# Editing a nanobody against a polymerase beta nucleotidyltransferase domain

The target was a polymerase beta nucleotidyltransferase domain-containing protein from Pseudomonadota: MRALTITNEELAIVKQILQTHIPNLEVWAFGSRVKGNAKPYSDLDLAVITKEPLSLQTHADLVDAFSESDLPWKVDIVDWALLTENFKHVVQSQYMVVQSRK

The starting binder was this nanobody: QVQLQESGGGLVQAGGSLRLSCAASGSFSIIYMFGWYRQAPGKLRELVAAIFYSGLKYYADSVKGRFTISRDNAKNTVYLQMNSLKAEDTAVYYCNAIVLYGGDGSEYWGQGTQVTVSS

Predicted structure:
């Protein structure tokens, strides 16, 4: 992946988890792995592009799935509908689409 | 309703440190995220740092490595440890929070605390 500093194998794991739990939602990567200043153990930061917040169960299922995966770093998930406008601008300044909305 | 109260501002020499606090009070389920913003006279308010309930942290490039955000969920309080302060850090610092009520978020602001860094 051009700007996302993770391996193709790692990205496949991320996409499989997202497709399993939130197949119809767009997901963006942001933060250090998109900016190109990630350390080997830096988190992968994901924003789920919601109009209404994810249910507590869906959020917990995502967190559990990433925690139980073989990924070598933590995946942080933020919910777009709950972000401030200023933080939305932070994400929008530099991101990559990991999953497109259907 | 939720109230946010900042404290810890003041006058400090360049190179010095300050610790800001912001306590949330009122009726709420969870504080999803806290943010620290700052605004110098004649300038737009800018996001300085944020911390989510999950522990995810964000820092603006201008403060990264010098400022540390943390939260105490038991006290519903967010902190900003500001080290190696520069004249450019002089501003009113505002606490901000997104508070959850049954799945929906509401945004709240504090009144601000002045930080002045002298050379």
């Amino acid at each position: 992946m051009r700007a996302l500093t993770i391996t193709n194998e790692e990205l496949a794991i991320v996409k499989q988890i997202l497709q399993t739990h939130i197949p119809n939602l767009e997901v963006w990567a942001f933060g250090s792995r998109v900016k190109g200043n990630a350390k080997p153990y830096s988190d992968l930061d994901l924003a789920v592009i919601t109009k209404e917040p994810l249910s507590l169960q869906t959020h917990a299922d995502l967190v559990d799935a990433f925690s139980e995966s073989d990924l070598p770093w933590k995946v942080d998930i933020v919910d777009w509908a709950l972000l401030t406008e200023n933080f939305k601008h932070v994400v929008q300044s530099q991101y990559m689409v990991v999953q497109s909305r259907k | 309703q939720v109230q946010l109260q900042e404290s810890g501002g003041g006058l400090v020499q360049a190179g010095g440190s300050l610790r800001l606090s912001c306590a949330a009070s009122g009726s709420f389920s969870i504080i999803y995220m806290f943010g620290w913003y700052r605004q110098a006279p004649g300038k737009l308010r800018e996001l300085v740092a944020a911390i989510f309930y999950s522990g995810l942290k964000y820092y603006a490039d201008s403060v990264k490595g010098r400022f540390t955000i943390s939260r105490d969920n038991a006290k519903n309080t967010v902190y900003l440890q500001m080290n190696s302060l520069k004249a450019e850090d002089t501003a009113v610092y505002y606490c901000n929070a997104i508070v959850l009520y049954g799945g929906d978020g509401s945004e709240y602001w504090g009144q601000g605390t002045q930080v002045t860094v002298s050379s």

All complexes here were modelled, so both the structures and the binding outcomes are predictions rather than measurements. Numbering is sequential along each chain, without an antibody numbering scheme.

The site combined a target strand (Asp76 to Asp79) with a helix-and-loop stretch (Ala81 to Val90). The nanobody met the strand with Tyr32 from CDR1 and Phe52 and Leu56 from CDR2. Those loops also reached the neighboring stretch, alongside CDR3 and framework residues Tyr37 and Leu47.

Every edit below was on the binder, and each candidate was compared with its parent, the best design up to that point.

## Leucine in place of Phe52

With this CDR2 edit, the candidate was predicted to associate far less readily than the parent, which was kept. Phe52 had rested against the target's Val78, Leu83 and Phe87, and with leucine there was no reliable binding arrangement. Leucine is also hydrophobic, so the patch probably needed the ring's size and flat shape as well.

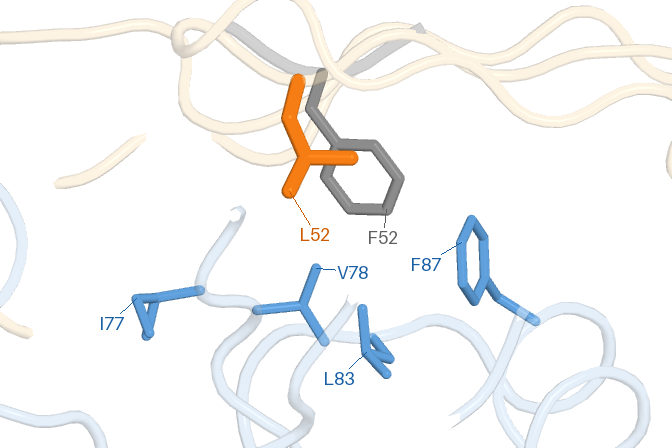
Leucine in place of Phe52 near target Val78, Leu83 and Phe87, with old side chains gray, new ones orange and target residues blue in all close-ups. Only one of the repeated predictions is pictured each time, with dashes for its possible hydrogen bonds; the discussion ignores those that don't recur across predictions.

## Arginine in place of Gly105

This CDR3 edit seemed to help predicted binding, and the candidate became the parent. Glycine had only grazed the target's Leu82. Arginine lay against that leucine and hydrogen bonded to the backbone of target Leu82 and Leu83. The gain plausibly came from pairing a long, partly nonpolar stem with a tip that donates hydrogen bonds to exposed carbonyls.

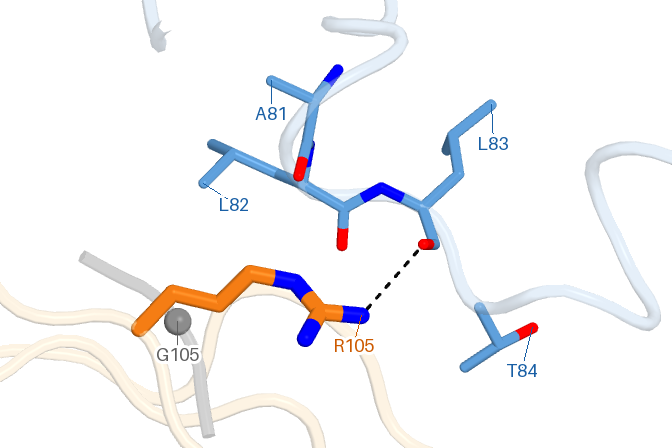
Arginine in place of Gly105, with target Ala81 through Thr84.

## Valine in place of Tyr32, leucine in place of Tyr53, histidine in place of Glu107

With an edit in each CDR, the predicted hold on the target was much weaker, and the parent stayed. Tyr32 had hydrogen bonded to the target's Asp79 backbone and leaned on its Leu82, whereas Tyr53 and Glu107 had made little or no contact. Valine cannot supply that bond, making it the natural suspect, but the complex was too uncertain to check.

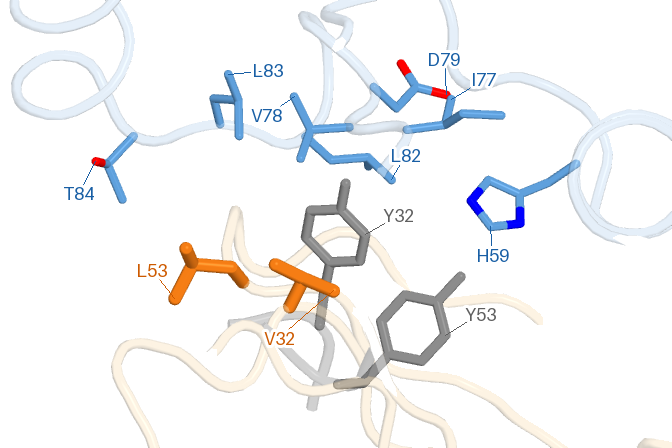
Valine in place of Tyr32 and leucine in place of Tyr53, near target His59, Asp79 and Leu82.

## Aspartate in place of Ser29, threonine in place of Ser54, phenylalanine in place of Leu56

This candidate was predicted to associate more readily, and all three edits were carried forward. In CDR2, binder Leu56 had touched only the target's Asp76, while phenylalanine also covered target Phe30, Asp45 and Val78. Thr54 gave up a backbone hydrogen bond to target Lys74, and position 29 in CDR1 stayed clear of the target. The broader ring looked the likeliest contributor, though this candidate alone could not establish that.

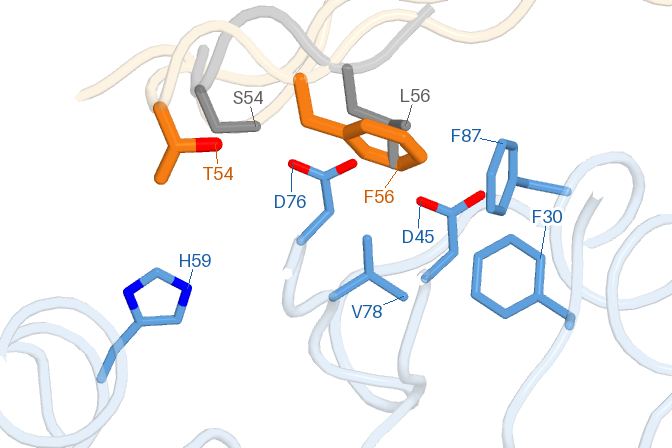
Phenylalanine in place of Leu56 and threonine in place of Ser54, with target Phe30, Asp45, His59, Asp76 and Val78.

## Phenylalanine in place of Tyr32, tryptophan in place of Tyr53, lysine in place of Arg105

These edits seemed to hurt predicted binding badly and were dropped. No dependable complex emerged. Although they looked conservative, each altered a hydrogen bonding group. Phenylalanine lacked the hydroxyl available to the target's Asp79 backbone, tryptophan replaced a tyrosine now bonded to target His59, and lysine had fewer donors than arginine for the target's Leu82 and Leu83 backbone.

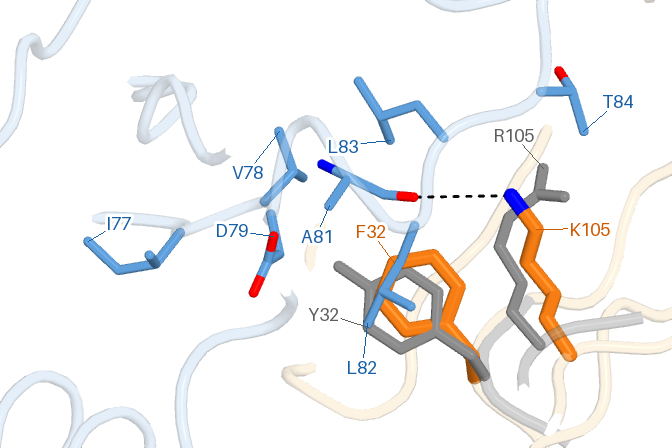
Lysine in place of Arg105 and phenylalanine in place of Tyr32, near target Asp79, Leu82 and Leu83.

## Lysine in place of Phe52, glycine in place of Tyr53, leucine in place of Phe56

The modelled hold was much weaker, so the parent was retained. The edits stripped CDR2 of rings that had engaged the target's Val78, His59 and neighboring residues, and brought a charge to a hydrophobic patch. Any of these might have contributed, and the candidate could not be placed with confidence.

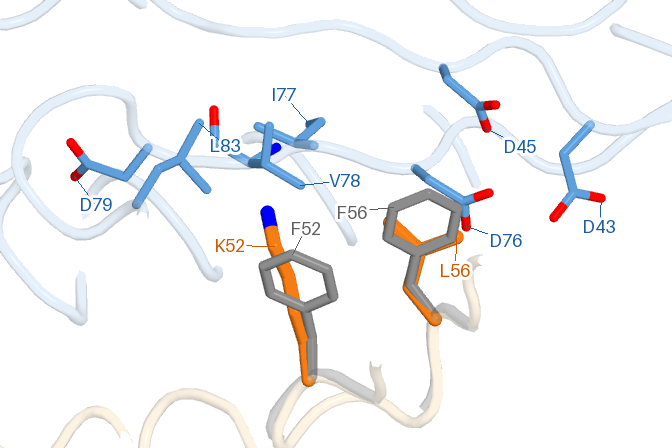
Leucine in place of Phe56 and lysine in place of Phe52, overlaid on the parent's pose near target Asp76, Val78 and Leu83.

## Valine in place of Phe52, leucine in place of Tyr53, leucine in place of Thr54, phenylalanine in place of Leu100

Predicted association fell far below the parent's, and the candidate was set aside without a trustworthy pose. Valine offered much less surface to the target's Val78, Leu83 and Phe87, and Leu53 could not hydrogen bond to target His59. The effects of changing the marginal Thr54, or enlarging Leu100 beside target Leu82, could not be separated from those.

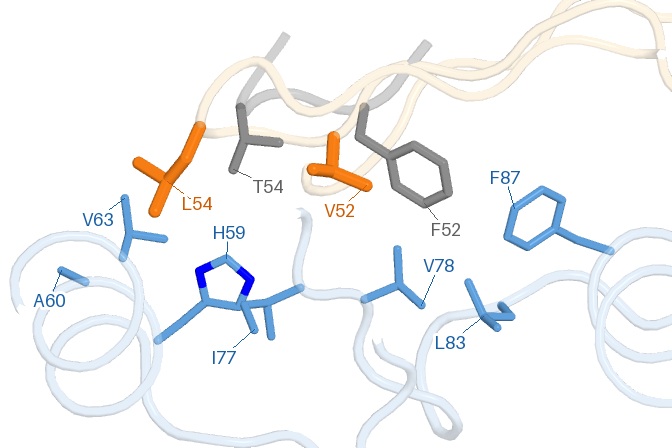
Valine in place of Phe52 and leucine in place of Thr54, near target His59, Val78, Leu83 and Phe87.

## Lysine in place of Tyr32

This CDR1 edit appeared very damaging to predicted binding and was not kept. Tyrosine had combined a hydrogen bond to the target's Asp79 backbone with nonpolar contact at its Leu82. Lysine can donate hydrogen bonds too, yet gave no convincing complex, suggesting that a rigid ring holding the donor in position mattered.

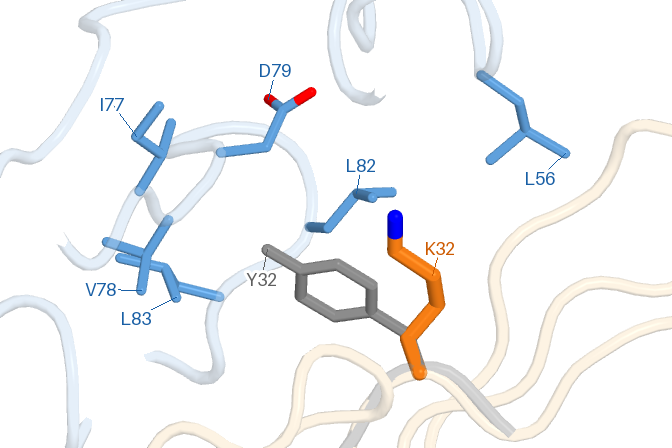
Lysine in place of Tyr32, overlaid on the parent's pose near target Asp79 and Leu82.

## Glutamine in place of Phe52, asparagine in place of Thr54, serine in place of Asn96

The predicted hold was weaker, and the parent stood. Gln52 found a hydrogen bond to the target's Ile77 backbone but surrendered the ring's hydrophobic contacts, while positions 54 and 96 remained peripheral. Binder Phe56 also slipped off target Phe30 and Asp45. The new bond and some added framework contacts may have softened the loss.

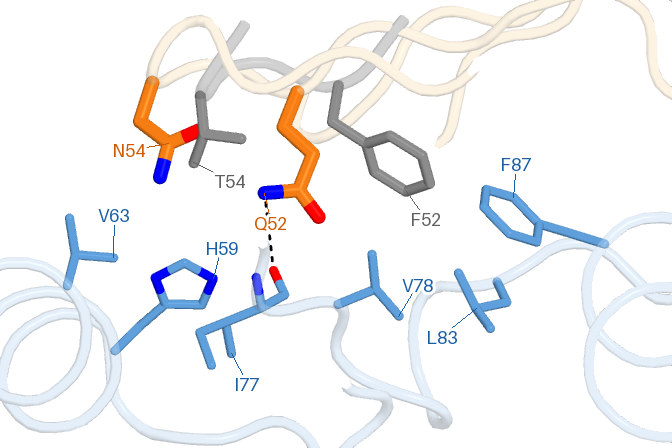
Glutamine in place of Phe52 and asparagine in place of Thr54, with target His59, Ile77, Val78 and Phe87.

## Arginine in place of Phe56

This candidate was predicted to associate far less readily and was discarded. Arginine formed salt bridges with the target's Asp45 and Asp76, but lost the ring's contacts with target Phe30 and Val78. Binder Leu47 also left target Phe87. Charge pairs must repay the cost of shedding water, and these apparently could not replace the nonpolar packing.

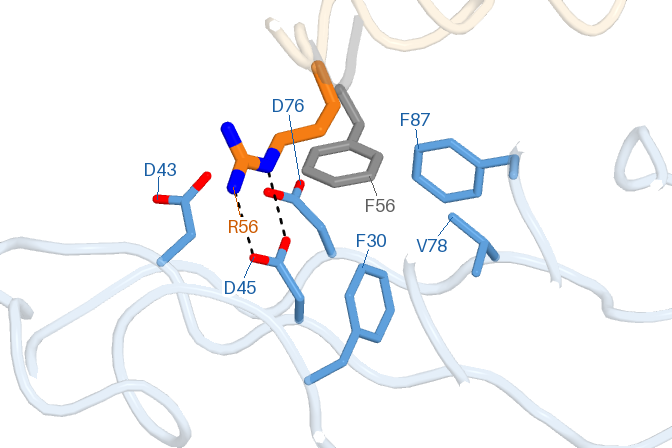
Arginine in place of Phe56, with target Phe30, Asp45, Asp76 and Val78.

## Valine in place of Tyr53, leucine in place of Phe56, glutamate in place of Leu100

The combination seemed to hurt modelled binding severely, leaving the parent in place. Val53 lost the target's His59, binder Leu56 kept only target Asp76, and Glu100 left target Leu82, a poor partner for a carboxylate. The nanobody shifted, gaining some contacts but breaking the bonds from Tyr32 and Arg105 to the target's Asp79 and Leu82 backbone.

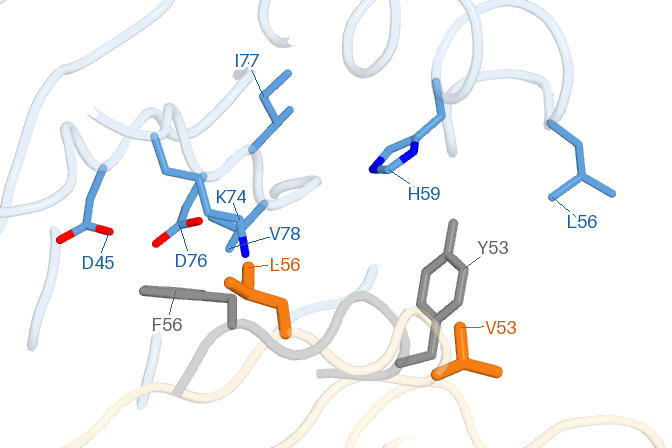
Leucine in place of Phe56 and valine in place of Tyr53, near target His59, Asp76 and Val78.

## Tyrosine in place of Phe52, leucine in place of Phe56, histidine in place of Tyr58, leucine in place of Ile98

The computed hold was much weaker, and none of these edits survived. With no settled pose, the reasons were guesswork. Tyr52 brought a hydroxyl to a nonpolar patch, position 56 shrank, and His58 offered a smaller, more polar ring to the target's Phe87 and Val90. Leu98 also reshaped the side chain beside target Thr84.

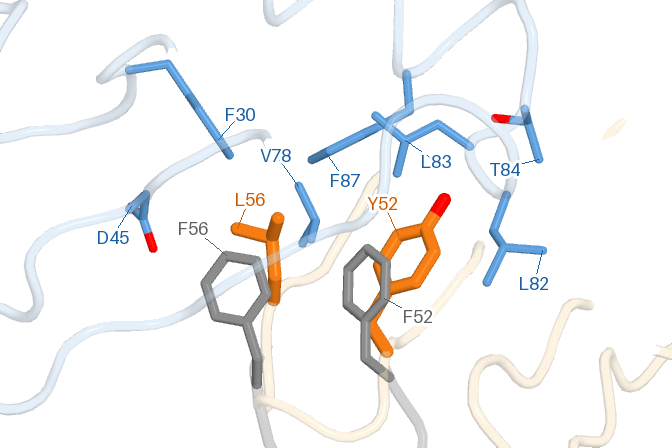
Leucine in place of Phe56 and tyrosine in place of Phe52, near target Phe30, Val78, Leu83 and Phe87.

## Leucine in place of Phe56

This reversion was predicted to associate less readily, so phenylalanine stayed. Leucine kept the target's Asp76 but no longer reached its Phe30, Asp45 or Val78, and binder Tyr37 lost its hydrogen bond to target Thr84. Because the edit came alone, it supported crediting the ring with at least part of the earlier gain.

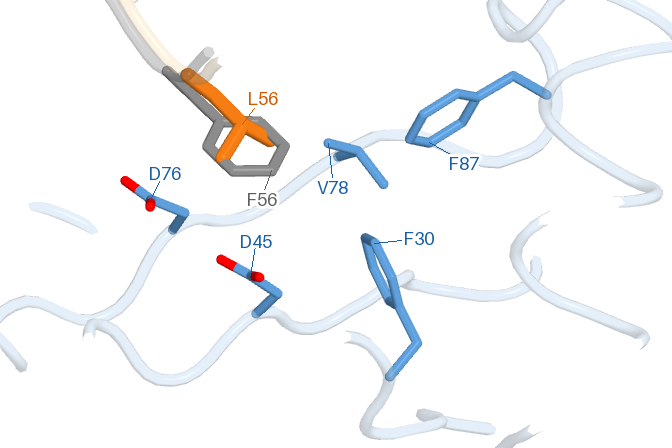
Leucine in place of Phe56, with target Phe30, Asp45, Asp76 and Val78.

## Valine in place of Phe52, serine in place of Thr54, leucine in place of Ile98

These edits looked very harmful to predicted binding and were dropped. Neither Val52 nor Ser54 touched the target consistently, although Leu98 added target Leu83 to its Thr84 contact. Binder Arg105 gained a salt bridge with target Glu52, but Tyr32, Tyr37 and Arg105 each lost a hydrogen bond. Vacating the hydrophobic patch may have unsettled the surrounding interface.

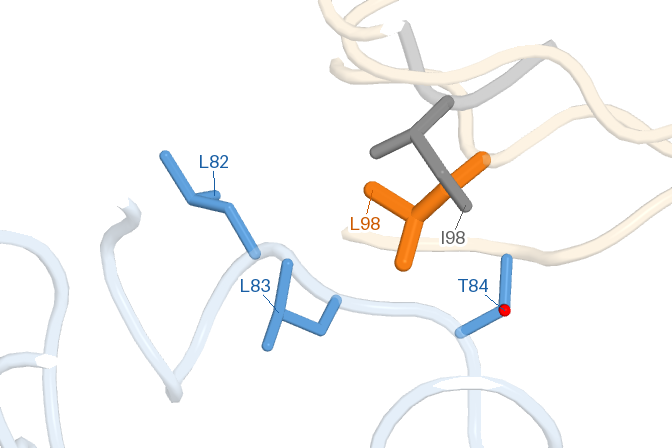
Leucine in place of Ile98, with target Leu82, Leu83 and Thr84.

## Arginine in place of Phe52

The predicted hold was far weaker, and the parent was kept. Arginine is large and has a flat tip, but the target's Val78, Leu83 and Phe87 offered nothing to balance its charge. No credible complex formed in the model, consistent with this position needing nonpolar character as well as bulk.

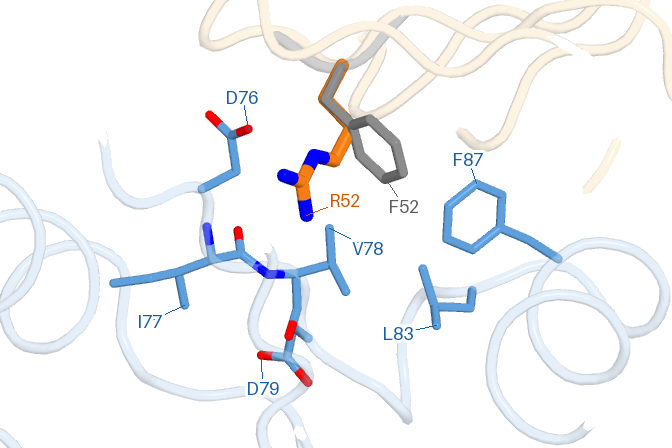
Arginine in place of Phe52, overlaid on the parent's pose near target Val78, Leu83 and Phe87.

## Tryptophan in place of Tyr32, histidine in place of Phe56, histidine in place of Ile98, tyrosine in place of Arg105

The candidate was predicted to associate much less readily and went no further. Its placement was unresolved. Every new side chain was aromatic, but Trp32 and Tyr105 changed the groups bonding to the target's backbone, and the histidines added polarity beside target Val78 and Thr84. No single edit could be blamed.

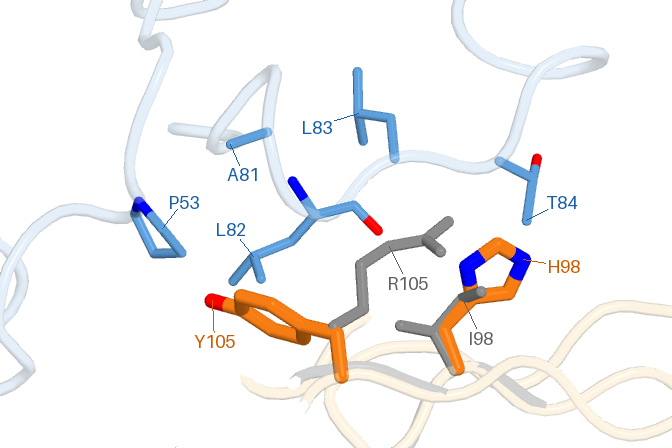
Tyrosine in place of Arg105 and histidine in place of Ile98, overlaid on the parent's pose near target Ala81 through Thr84.

## Glutamate in place of Met33, serine in place of Tyr53, tryptophan in place of Arg105

This set seemed to cost a great deal of predicted binding and was rejected. Met33 in CDR1 had nestled against the target's Thr84 and Phe87, where a charge would probably be unwelcome. Serine lacked tyrosine's reach toward target His59, and tryptophan lacked arginine's branched donors. The model was too doubtful to distinguish these explanations.

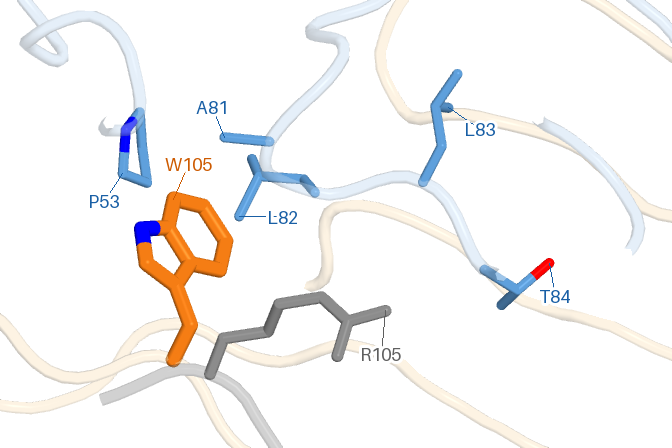
Tryptophan in place of Arg105, near target Pro53, Ala81, Leu82 and Leu83.

## Leucine in place of Tyr32, leucine in place of Phe52, leucine in place of Arg105

The modelled hold was much weaker, and the parent remained. No reliable arrangement was found. Leu52 had already been costly alone, and the other leucines removed side chains that bonded to the target's Asp79, Leu82 and Leu83 backbone. Hydrophobicity by itself was apparently insufficient.

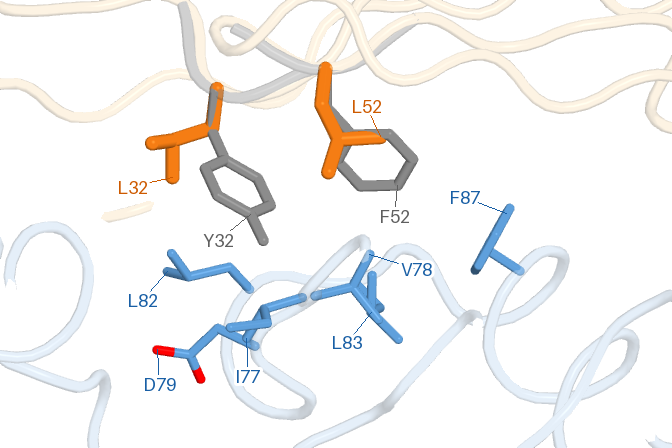
Leucine in place of Phe52 and of Tyr32, overlaid on the parent's pose near target Val78, Asp79, Leu82 and Phe87.

## Valine in place of Ile31, methionine in place of Phe34, glycine in place of Asn96, valine in place of Ile98

This candidate was predicted to associate more readily and became the parent. Positions 31 and 34 in CDR1 made no steady target contact before or after. In CDR3, Gly96 dropped a faint touch on the target's Thr84, and Val98 switched from that residue to target Leu82. Binder Tyr32 gained packing and a hydrogen bond with target His59, and Tyr37 settled against target Thr84, though Arg105 lost its bond to target Leu82. Smaller side chains may have let the loops seat better, but no edit was isolated.

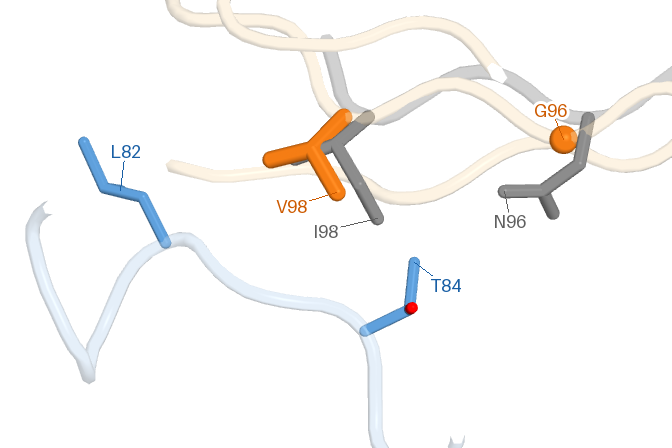
Valine in place of Ile98 and glycine in place of Asn96, with target Leu82 and Thr84.

## The resulting design

That candidate was the best overall: QVQLQESGGGLVQAGGSLRLSCAASGSFDIVYMMGWYRQAPGKLRELVAAIFYTGFKYYADSVKGRFTISRDNAKNTVYLQMNSLKAEDTAVYYCGAVVLYGGDRSEYWGQGTQVTVSS

It carried Asp29, Val31, Met34, Thr54, Phe56, Gly96, Val98 and Arg105. Its modelled interface was confident, and it was predicted to bind far better than the starting nanobody.

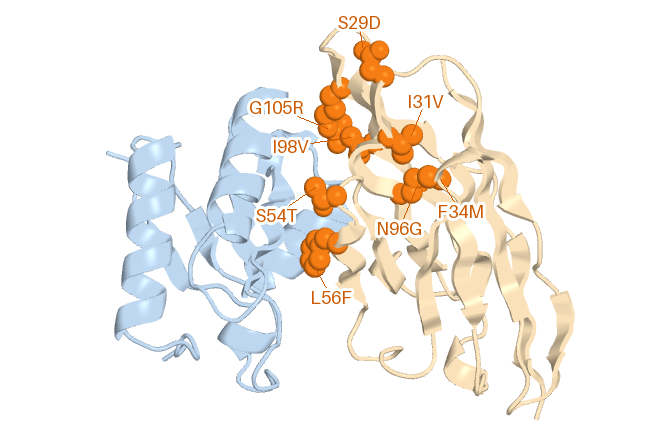
The whole final complex, with the target pale blue, the binder pale orange and side chains that differ from the start as orange spheres.

## What this target wants from a binder

The predictions favored aromatic coverage of the target's nonpolar surface. That meant phenylalanine at binder position 52, against target Val78, Leu83 and Phe87, and at 56, against target Phe30 and Val78. Binder Met33, Leu47 and Tyr58 surrounded target Phe87, while Val98 and Leu100 met target Leu82, although these were never tested individually.

They also favored side chains that both pack and hydrogen bond. Binder Tyr32 reached the target's His59 and Asp79 backbone, and Arg105 lay along target Leu82 while bonding to the Ala81 and Leu83 backbone. Framework Tyr37, never edited, did similar work at target Thr84.

The predictions argued against shrinking either phenylalanine, replacing either with arginine even where salt bridges could form, or putting lysine at binder position 32. Replacements of binder Tyr53 and Arg105 fared poorly too, but only ever came with other edits. Trimming side chains around these anchors was the more promising direction, provided the anchors stayed intact.